User: The target is cytidine deaminase.

Target sequence: MDNIELLRLAEDARQHSYAPYSGFRVGAALLTKSGKVYTGCNIECASLGGTNCAERTAIFKAISEGDKDIYKIAIASDNSENNEQTYPCGICRQVIIEFGSDIKIITGYTKGEVFEHSIKDLLPNYFSGNDLK

Starting binder sequence: GMLERFLSFIKEGELNKALVALAAMVEYLWRQPKRAEEGIKDVEEGLKAFKEYVDTLKDEKKKRYAKAARKLIKGEFEDFKAWWEVNKEKFN

Folding the sequences together gives this model.
């Protein structure tokens, strides 16, 4: 599965977003090293502790299925159609890097430009599993 | 946009919905760093307006919850500003 196809899955997942309080929809598609895909969208709850972002939705699906070997995460939002990149939120940057500092983040728009980043380049001072040896 | 949604929830007295909207404004900064100058101003306005709203609350348990939640959201905002100061040239 190439980056454009993964990003399309993130764009499609955004359509299921439940974001009545912010009005901002986000979708994510996670590709494992074994080739499995898990999608997620942001799901807001009037109790802040119950609100969950798109990336964490996809990650929690994968982990709960026993898939910990994350290769790429594509992210799309309402702003993607304006040729704007959608980066992971601050909390999700740390959650993603828990599973690997070389995980790739796919951004952009399938009908525009598609970008690839390394998660470690988005965090200046991160903790990883290697810091706990 | 997001600030207007947040302010509407404050006007309606919808504490929990306002908190979710405010947290989402901070999340938006991380997701759209090229818009940081405008987004920082919006979050600063939102944090100020929320503090003023909390100061009007009469239910002490609700007030303590709102203060604690605001403090967490503000912390995430301060983390963004620190990150942005280091990284803003990459996103010019």
């Amino acid at each position: 599965m190439d980056n454009i196809e993964l990003l399309r899955l993130a764009e499609d997942a955004r359509q299921h977003s439940y974001a009545p309080y912010s009005g901002f929809r986000v979708g994510a598609a996670l590709l494992t090293k074994s080739g499995k895909v898990y999608t997620g969208c942001n799901i807001e709850c009037a109790s802040l502790g119950g609100t969950n972002c798109a990336e964490r939705t996809a990650i929690f699906k994968a982990i709960s299925e026993g898939d910990k070997d994350i290769y790429k995460i594509a992210i799309a939002s309402d702003n993607s159609e304006n040729n704007e990149q959608t980066y992971p939120c601050g909390i999700c940057r740390q959650v993603i890097i828990e599973f690997g500092s070389d995980i790739k983040i796919i951004t952009g728009y399938t009908k525009g430009e598609v970008f690839e980043h390394s998660i470690k380049d988005l965090l200046p001072n991160y903790f990883s599993g290697n810091d706990l040896k | 946009g997001m600030l207007e949604r947040f302010l509407s929830f404050i006007k309606e007295g919808e504490l929990n919905k306002a908190l979710v909207a405010l947290a989402a404004m901070v999340e938006y900064l991380w997701r759209q760093p090229k818009r940081a100058e405008e987004g920082i101003k919006d979050v600063e306005e939102g944090l100020k307006a929320f503090k003023e709203y909390v100061d009007t609350l009469k239910d002490e348990k609700k007030k303590r919850y709102a203060k604690a939640a605001r403090k967490l959201i503000k912390g995430e905002f301060e983390d963004f500003k620190a990150w942005w100061e280091v990284n803003k040239e990459k996103f010019n």

None of these binders has been made or tested, so every structure and binding effect is a prediction.

The first mutant changes the binder's Trp30 to Tyr, Ala82 to Arg and Trp83 to Tyr. Trp30 touches target Cys89, Gly90 and Arg93, Trp83 meets target Leu122 and Pro124, and Ala82 has no steady contact. Does this cost any predicted binding?

Expert: Yes, predicted binding drops, so the starting design remains the baseline. Tyr30 keeps a backbone hydrogen bond to target Arg93 but stops packing against it. Tyr83 trades its old partners for a hydrogen bond to that arginine, and Arg82 stays clear. The smaller rings may cover this surface less well.

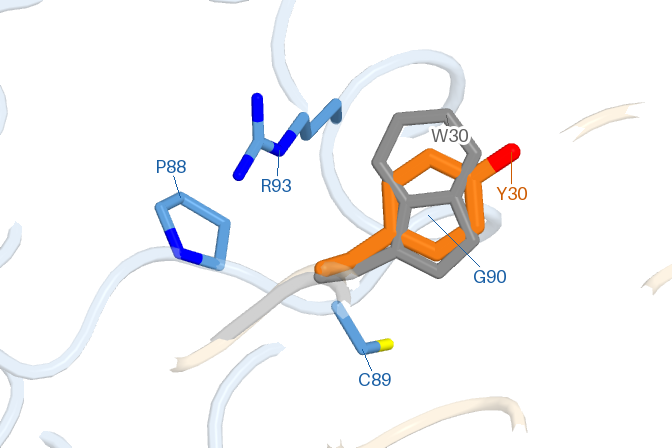
Trp30 to Tyr near target Cys89, Gly90 and Arg93, with the old side chain gray, the new one orange and target residues blue. Throughout, dashed lines are the polar contacts of just the one model drawn; the text goes by what most predictions agree on, which may be fewer bonds.

User: Next are Met2 to Arg, Asn16 to Asp and Ala21 to Pro. Met2 lies against target Phe24, Asn16 against Ala46, and Ala21 grazes Tyr21. Is this a predicted improvement?

Expert: No, modelled binding is about the same, and the baseline stays. Pro21 settles against target Tyr21 and Ser22, and Asp16 retains Ala46, but Arg2 only brushes Ser22 and Phe24. Gains and losses may cancel.

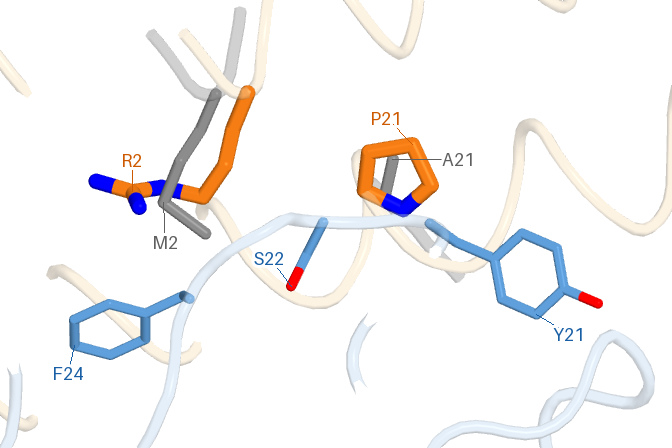
Met2 to Arg and Ala21 to Pro beside target Tyr21, Ser22 and Phe24.

User: Take Ala24 to Pro, Glu27 to His and Arg35 to Ala. The old residues touch target Ser22, Cys89 and Glu84 respectively, the last through a salt bridge. Does this weaken predicted binding?

Expert: Yes, it is predicted to. Pro24 and His27 keep their partners, but Ala35 cannot pair with target Glu84. The missing salt bridge is a plausible cause, though proline could also strain the binder's second helix.

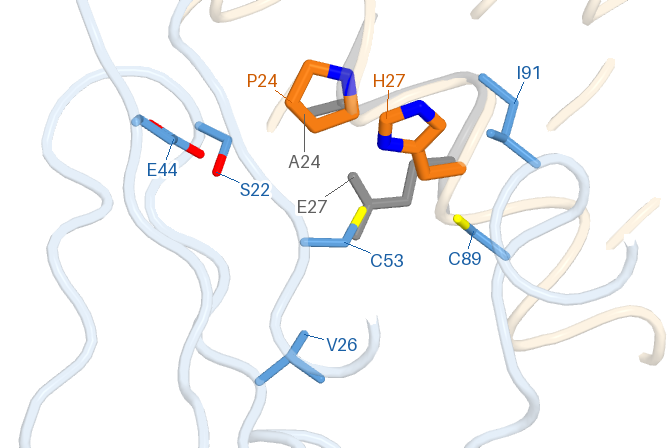
Ala24 to Pro and Glu27 to His near target Ser22, Glu44 and Cys89.

User: Consider Leu19 to Tyr, Val20 to His and Trp30 to Thr. Leu19 skims target Leu48, Val20 nestles among Tyr21, Glu44, Ala46 and Leu48, and Trp30 covers Cys89, Gly90 and Arg93. Does computed binding get worse or better?

Expert: Much worse, most likely. No reliable bound arrangement emerges, so the new contacts are unknown. Histidine may be too bulky and polar for valine's site, and threonine offers far less surface than tryptophan.

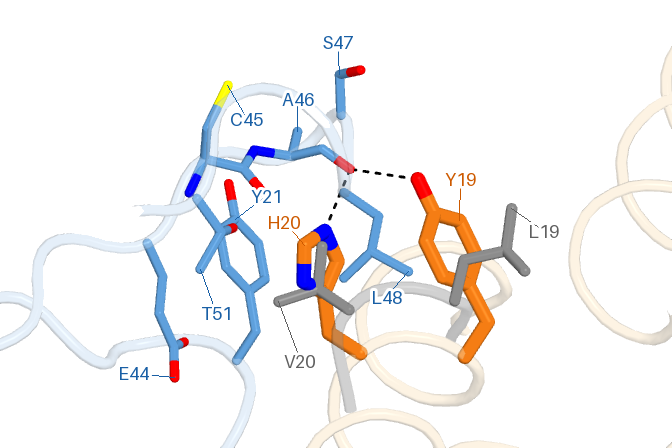
Val20 to His and Leu19 to Tyr near target Tyr21, Glu44, Ala46 and Leu48.

User: Now Asn16 to Gln, Tyr28 to Phe and Trp83 to Tyr. Asn16 touches target Ala46. Tyr28 rests on target Phe24 and hydrogen-bonds to Asn79, while Trp83 rests on Pro124 and bonds to the Leu122 backbone. Is there a predicted cost?

Expert: Yes, some computed binding is lost. Gln16 keeps its contact, and both rings keep their packing. However, Phe28 lacks the hydroxyl that reaches target Asn79, and Tyr83 bonds to Arg93 instead of Leu122. Either polar change could matter.

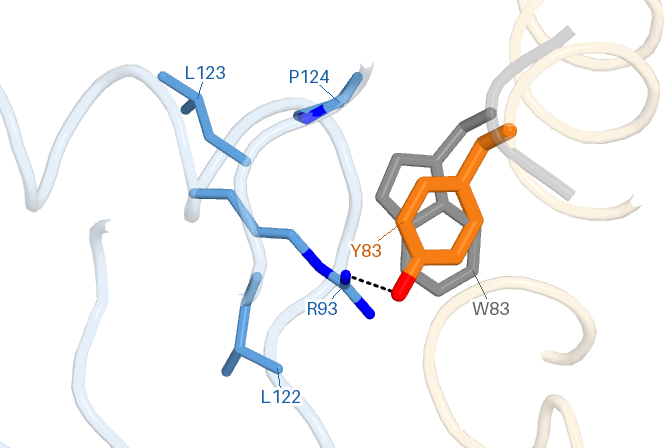
Trp83 to Tyr beside target Arg93, Leu122 and Pro124.

User: Another mutant has Leu19 to Phe, Glu27 to Gln and Gln32 to Met. Leu19 just reaches target Leu48, and Glu27 touches Cys89. Gln32 contacts target Asn79 and hydrogen-bonds to Thr86 and the Gln85 backbone. Does this improve modelled binding?

Expert: Yes, it is a predicted improvement and becomes the baseline. Phe19 packs against target Leu48, Gln27 keeps Cys89, and Met32 gives up the hydrogen bonds to lie against Asn79 and Thr86. Added hydrophobic contact may help, as may removing a charge near the interface, but the three substitutions share the credit.

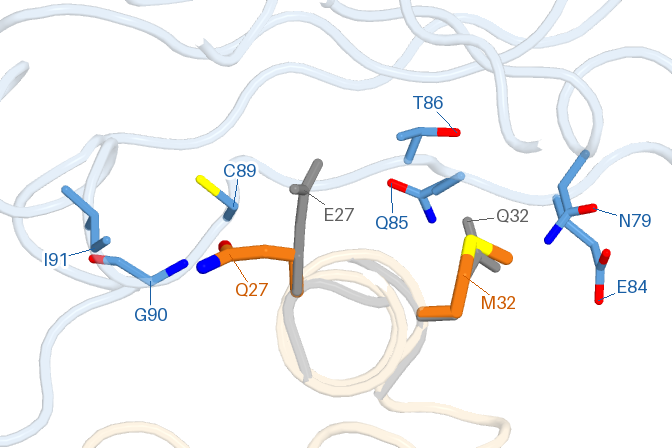
Gln32 to Met and Glu27 to Gln near target Asn79, Gln85, Thr86 and Cys89.

User: On that baseline, take Val20 to Ala, Ala24 to Leu and Tyr28 to Thr. Val20 now touches target Tyr21 and Glu44, Ala24 grazes Ser22 and Glu44, and Tyr28 holds Phe24 and Asn79. Is binding expected to weaken?

Expert: Yes, the predicted loss is large. Leu24 gains packing with target Tyr21, Ser22 and Glu44, but Ala20 retains only Tyr21, and Thr28 has no lasting contact. Shrinking two interface side chains probably outweighs the gain.

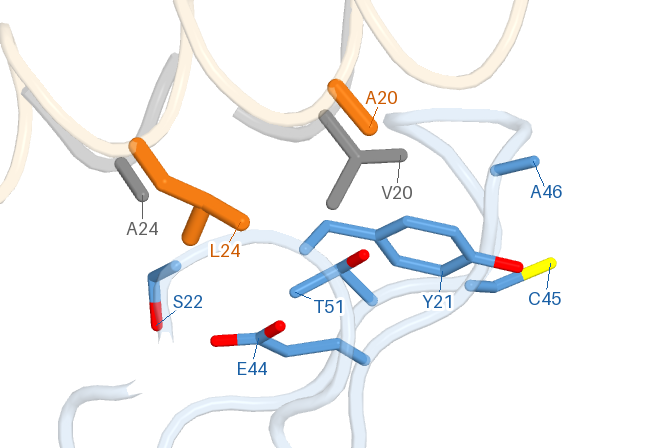
Val20 to Ala and Ala24 to Leu near target Tyr21, Ser22 and Glu44.

User: What about Arg31 to Glu, Arg35 to Asn and Glu76 to Lys? Arg31 forms a salt bridge with target Glu55, hydrogen-bonds to the Tyr87 backbone and lies against Val26, Thr86 and Cys89. Arg35 pairs with target Glu84, and Glu76 touches Ile91. Worse or better in the prediction?

Expert: Far worse, with no dependable complex predicted. Glu31 would put a negative charge near target Glu55, and Asn35 has no positive charge to offer Glu84. The binder probably loses its electrostatic fit.

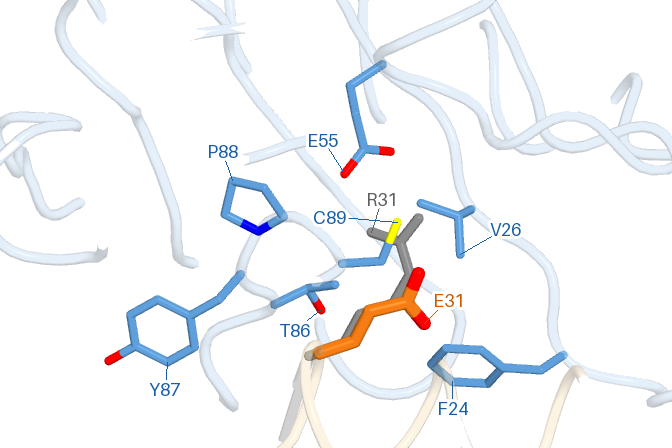
Arg31 to Glu among target Val26, Glu55, Thr86, Tyr87 and Cys89.

User: Then come Leu15 to Glu, Glu78 to Gln and Phe91 to Tyr. Only Phe91 has a steady target contact, with Tyr87. Do these cost anything in modelled binding?

Expert: No, predicted binding improves, and this mutant becomes the baseline. Tyr91 still rests on target Tyr87, while Glu15 and Gln78 stay off the interface. Elsewhere, binder Met2 picks up target Ser22, Val20 regains Ala46 and Arg64 reaches Leu48. The substituted residues' own contacts do not explain the gain, so the effect may be indirect.

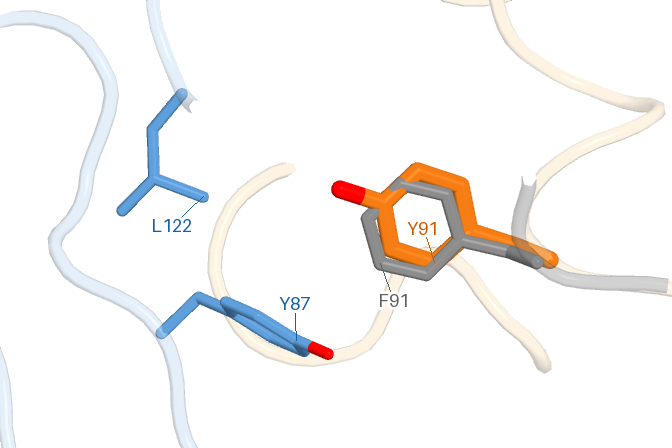
Phe91 to Tyr beside target Tyr87 and Leu122.

User: Next, Met2 to Glu, Arg5 to Trp and Arg31 to Gly. Met2 touches target Ser22 and Phe24. Arg5 bonds to the target's Pro20 backbone and lies along Ser22 and Gly23, and Arg31 reaches Glu55. Is this a computed improvement?

Expert: No, it is a severe predicted regression, and the binder finds no convincing placement. Glycine removes the whole side chain that pairs with target Glu55 and may loosen the helix. The two substitutions in the binder's first helix could add to the damage.

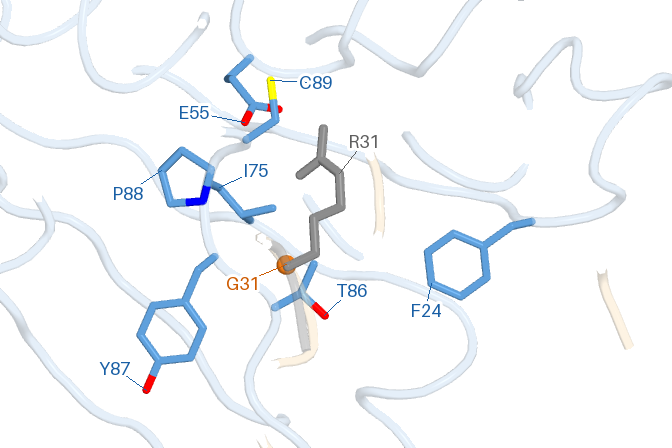
Arg31 to Gly near target Phe24, Glu55, Tyr87 and Cys89.

User: Take Arg35 to Leu, Val86 to Asp and Tyr91 to Phe. Arg35 pairs with target Glu84, Val86 has no steady partner, and Tyr91 touches target Tyr87. Does predicted binding weaken?

Expert: Yes, modelled binding falls sharply. Phe91 keeps its contact and Asp86 makes none, but Leu35 loses the salt bridge. Binder Phe19, Arg64 and Ala68 also come away from target Leu48. These losses suggest a poorer overall fit, so the missing hydroxyl at 91 cannot be singled out.

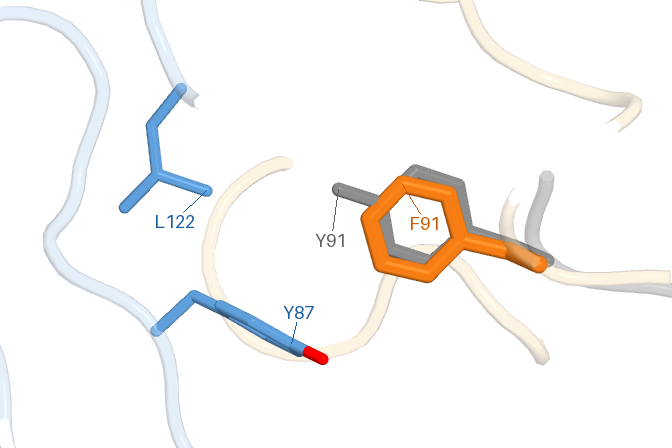
Tyr91 to Phe beside target Tyr87 and Leu122.

User: Now Arg31 to Lys, Ala82 to Arg and Trp83 to Tyr. Arg31 engages target Glu55 and the surrounding pocket, Ala82 is clear of the target, and Trp83 now just rests on Pro124. Which way does computed binding go?

Expert: It most likely gets much worse. Lys31 keeps the salt bridge, but loses packing on target Thr86 and the side-chain hydrogen bond to the Tyr87 backbone. Tyr83 keeps Pro124 and bonds to Arg93, while Arg82 stays clear. Charge alone seems insufficient at 31, where arginine's broad guanidinium group can serve several partners, though the other substitutions may contribute.

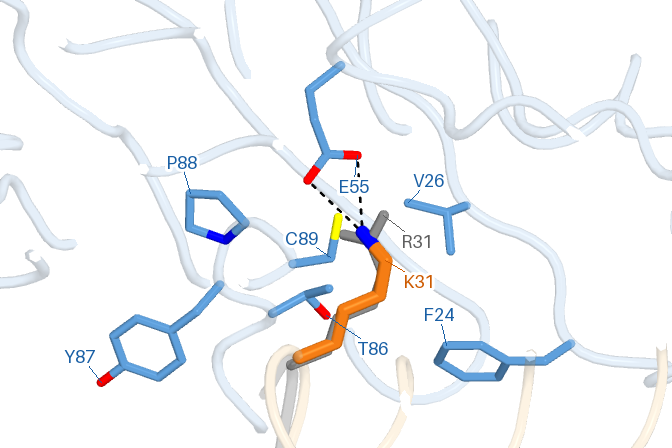
Arg31 to Lys among target Val26, Glu55, Thr86, Tyr87 and Cys89.

User: Consider Val20 to Pro, Ala21 to Leu and Ala68 to Glu. Val20 touches target Tyr21, Glu44 and Ala46, Ala21 brushes Tyr21 and Ser22, and Ala68 meets Leu48. Is any predicted binding lost?

Expert: Yes, binding is expected to drop. Leu21 packs against target Tyr21 and Ser22, but Pro20 exchanges Glu44 for Cys45, and Glu68 leaves Leu48. A charged side chain probably suits that leucine poorly, and proline may distort the helix.

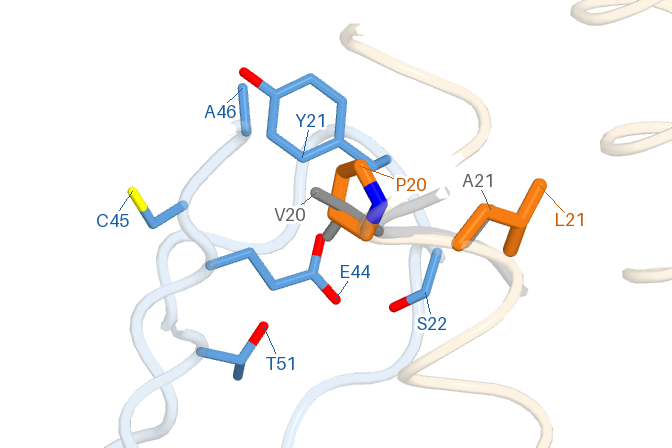
Val20 to Pro and Ala21 to Leu near target Tyr21, Ser22, Glu44 and Cys45.

User: How about Lys17 to Met, Arg31 to Tyr and Pro33 to Val? Lys17 lies on target Tyr21, Arg31 pairs with Glu55, and Pro33 rests on Tyr87. Does the prediction improve?

Expert: No, predicted binding is far worse, with no trustworthy bound structure. Tyrosine cannot replace arginine's salt bridge, which fits the other results at 31. Losing proline might also loosen the binder loop facing target Tyr87.

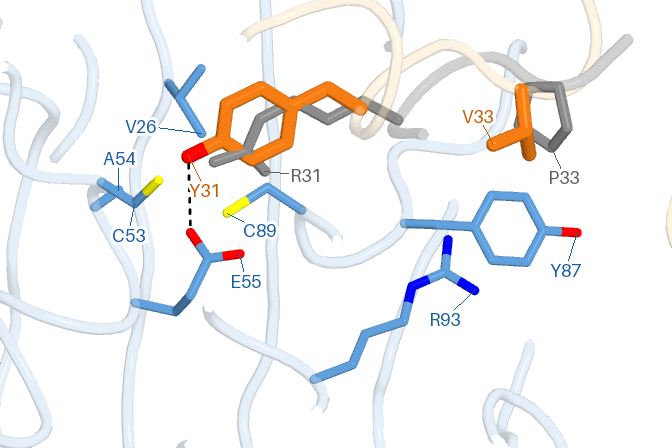
Arg31 to Tyr and Pro33 to Val near target Glu55, Tyr87 and Cys89.

User: Take Arg35 to Ser, Arg64 to Gln and Asp79 to Glu. Arg35 pairs with target Glu84, Arg64 lies against Leu48, and Asp79 has no stable contact. Does this weaken modelled binding?

Expert: Yes, the computed drop is steep. Ser35 hardly reaches target Glu84, and neither Gln64 nor Glu79 holds a contact. Binder Phe19 and Tyr65 also leave target Leu48. Losing the salt bridge together with the packing around that leucine is a likely explanation.

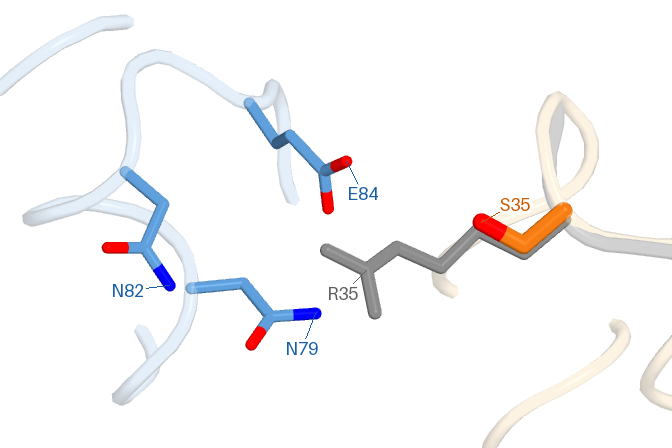
Arg35 to Ser near target Asn79, Asn82 and Glu84.

User: Then Arg5 to Tyr, Val20 to Ala and Tyr91 to Trp. Arg5 bonds to the target's Pro20 backbone, Val20 touches Tyr21, Glu44 and Ala46, and Tyr91 meets Tyr87. Is predicted binding worse or better?

Expert: Much worse, most likely. Tyr5 lies along target Tyr21, Ser22 and Gly23 but loses the hydrogen bond. Ala20 again keeps only Tyr21, while Trp91 retains Tyr87. The missing bond and the underfilled site at 20 may both count.

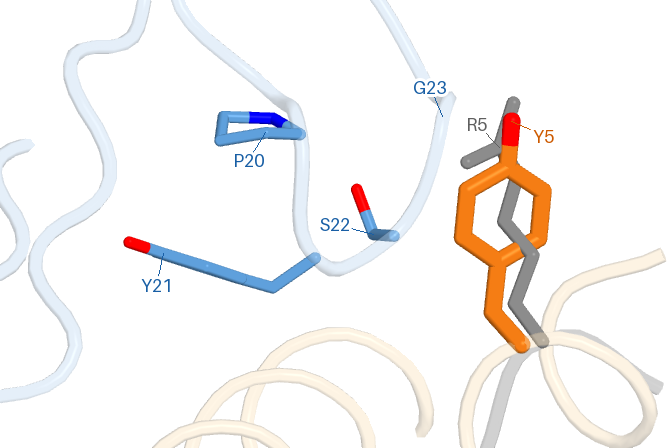
Arg5 to Tyr along target Pro20, Tyr21, Ser22 and Gly23.

User: Which design comes out best, and what does this target want?

Expert: The best combines Leu19 to Phe, Glu27 to Gln and Gln32 to Met with Leu15 to Glu, Glu78 to Gln and Phe91 to Tyr. Its interface is modelled confidently, and it is predicted to bind far better than the starting design.

Final binder sequence: GMLERFLSFIKEGEENKAFVALAAMVQYLWRMPKRAEEGIKDVEEGLKAFKEYVDTLKDEKKKRYAKAARKLIKGEFQDFKAWWEVNKEKYN

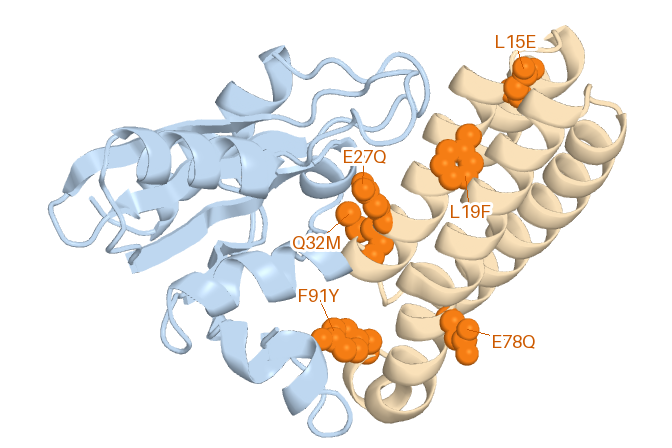
The final complex, with the target pale blue, the binder pale orange and side chains that differ from the start as orange spheres.

Because substitutions come in groups, each positional lesson is an inference. The predictions most consistently favor two binder arginines: Arg31, reaching target Glu55 and the Tyr87 backbone, and Arg35, pairing with target Glu84. Every mutant replacing either fares worse, even with lysine at 31.

They also favor a compact, branched Val20 against target Tyr21, Glu44 and Ala46, and hydrophobic cover for target Leu48 from binder Phe19, Tyr65, Ala68 and the stem of Arg64. Large rings suit binder positions 30 and 83, with tryptophans over target Cys89 to Arg93 and against Pro124. Binder Tyr28 and Arg5 supply hydrogen bonds to target Asn79 and the Pro20 backbone, while Gln27, Met32 and Tyr91 pack against target Cys89, Thr86 and Tyr87 respectively.

The predictions argue against removing either salt bridge, shrinking the side chains at 20, 28, 30 or 83, putting histidine or proline at 20, and placing an acidic residue against target Leu48.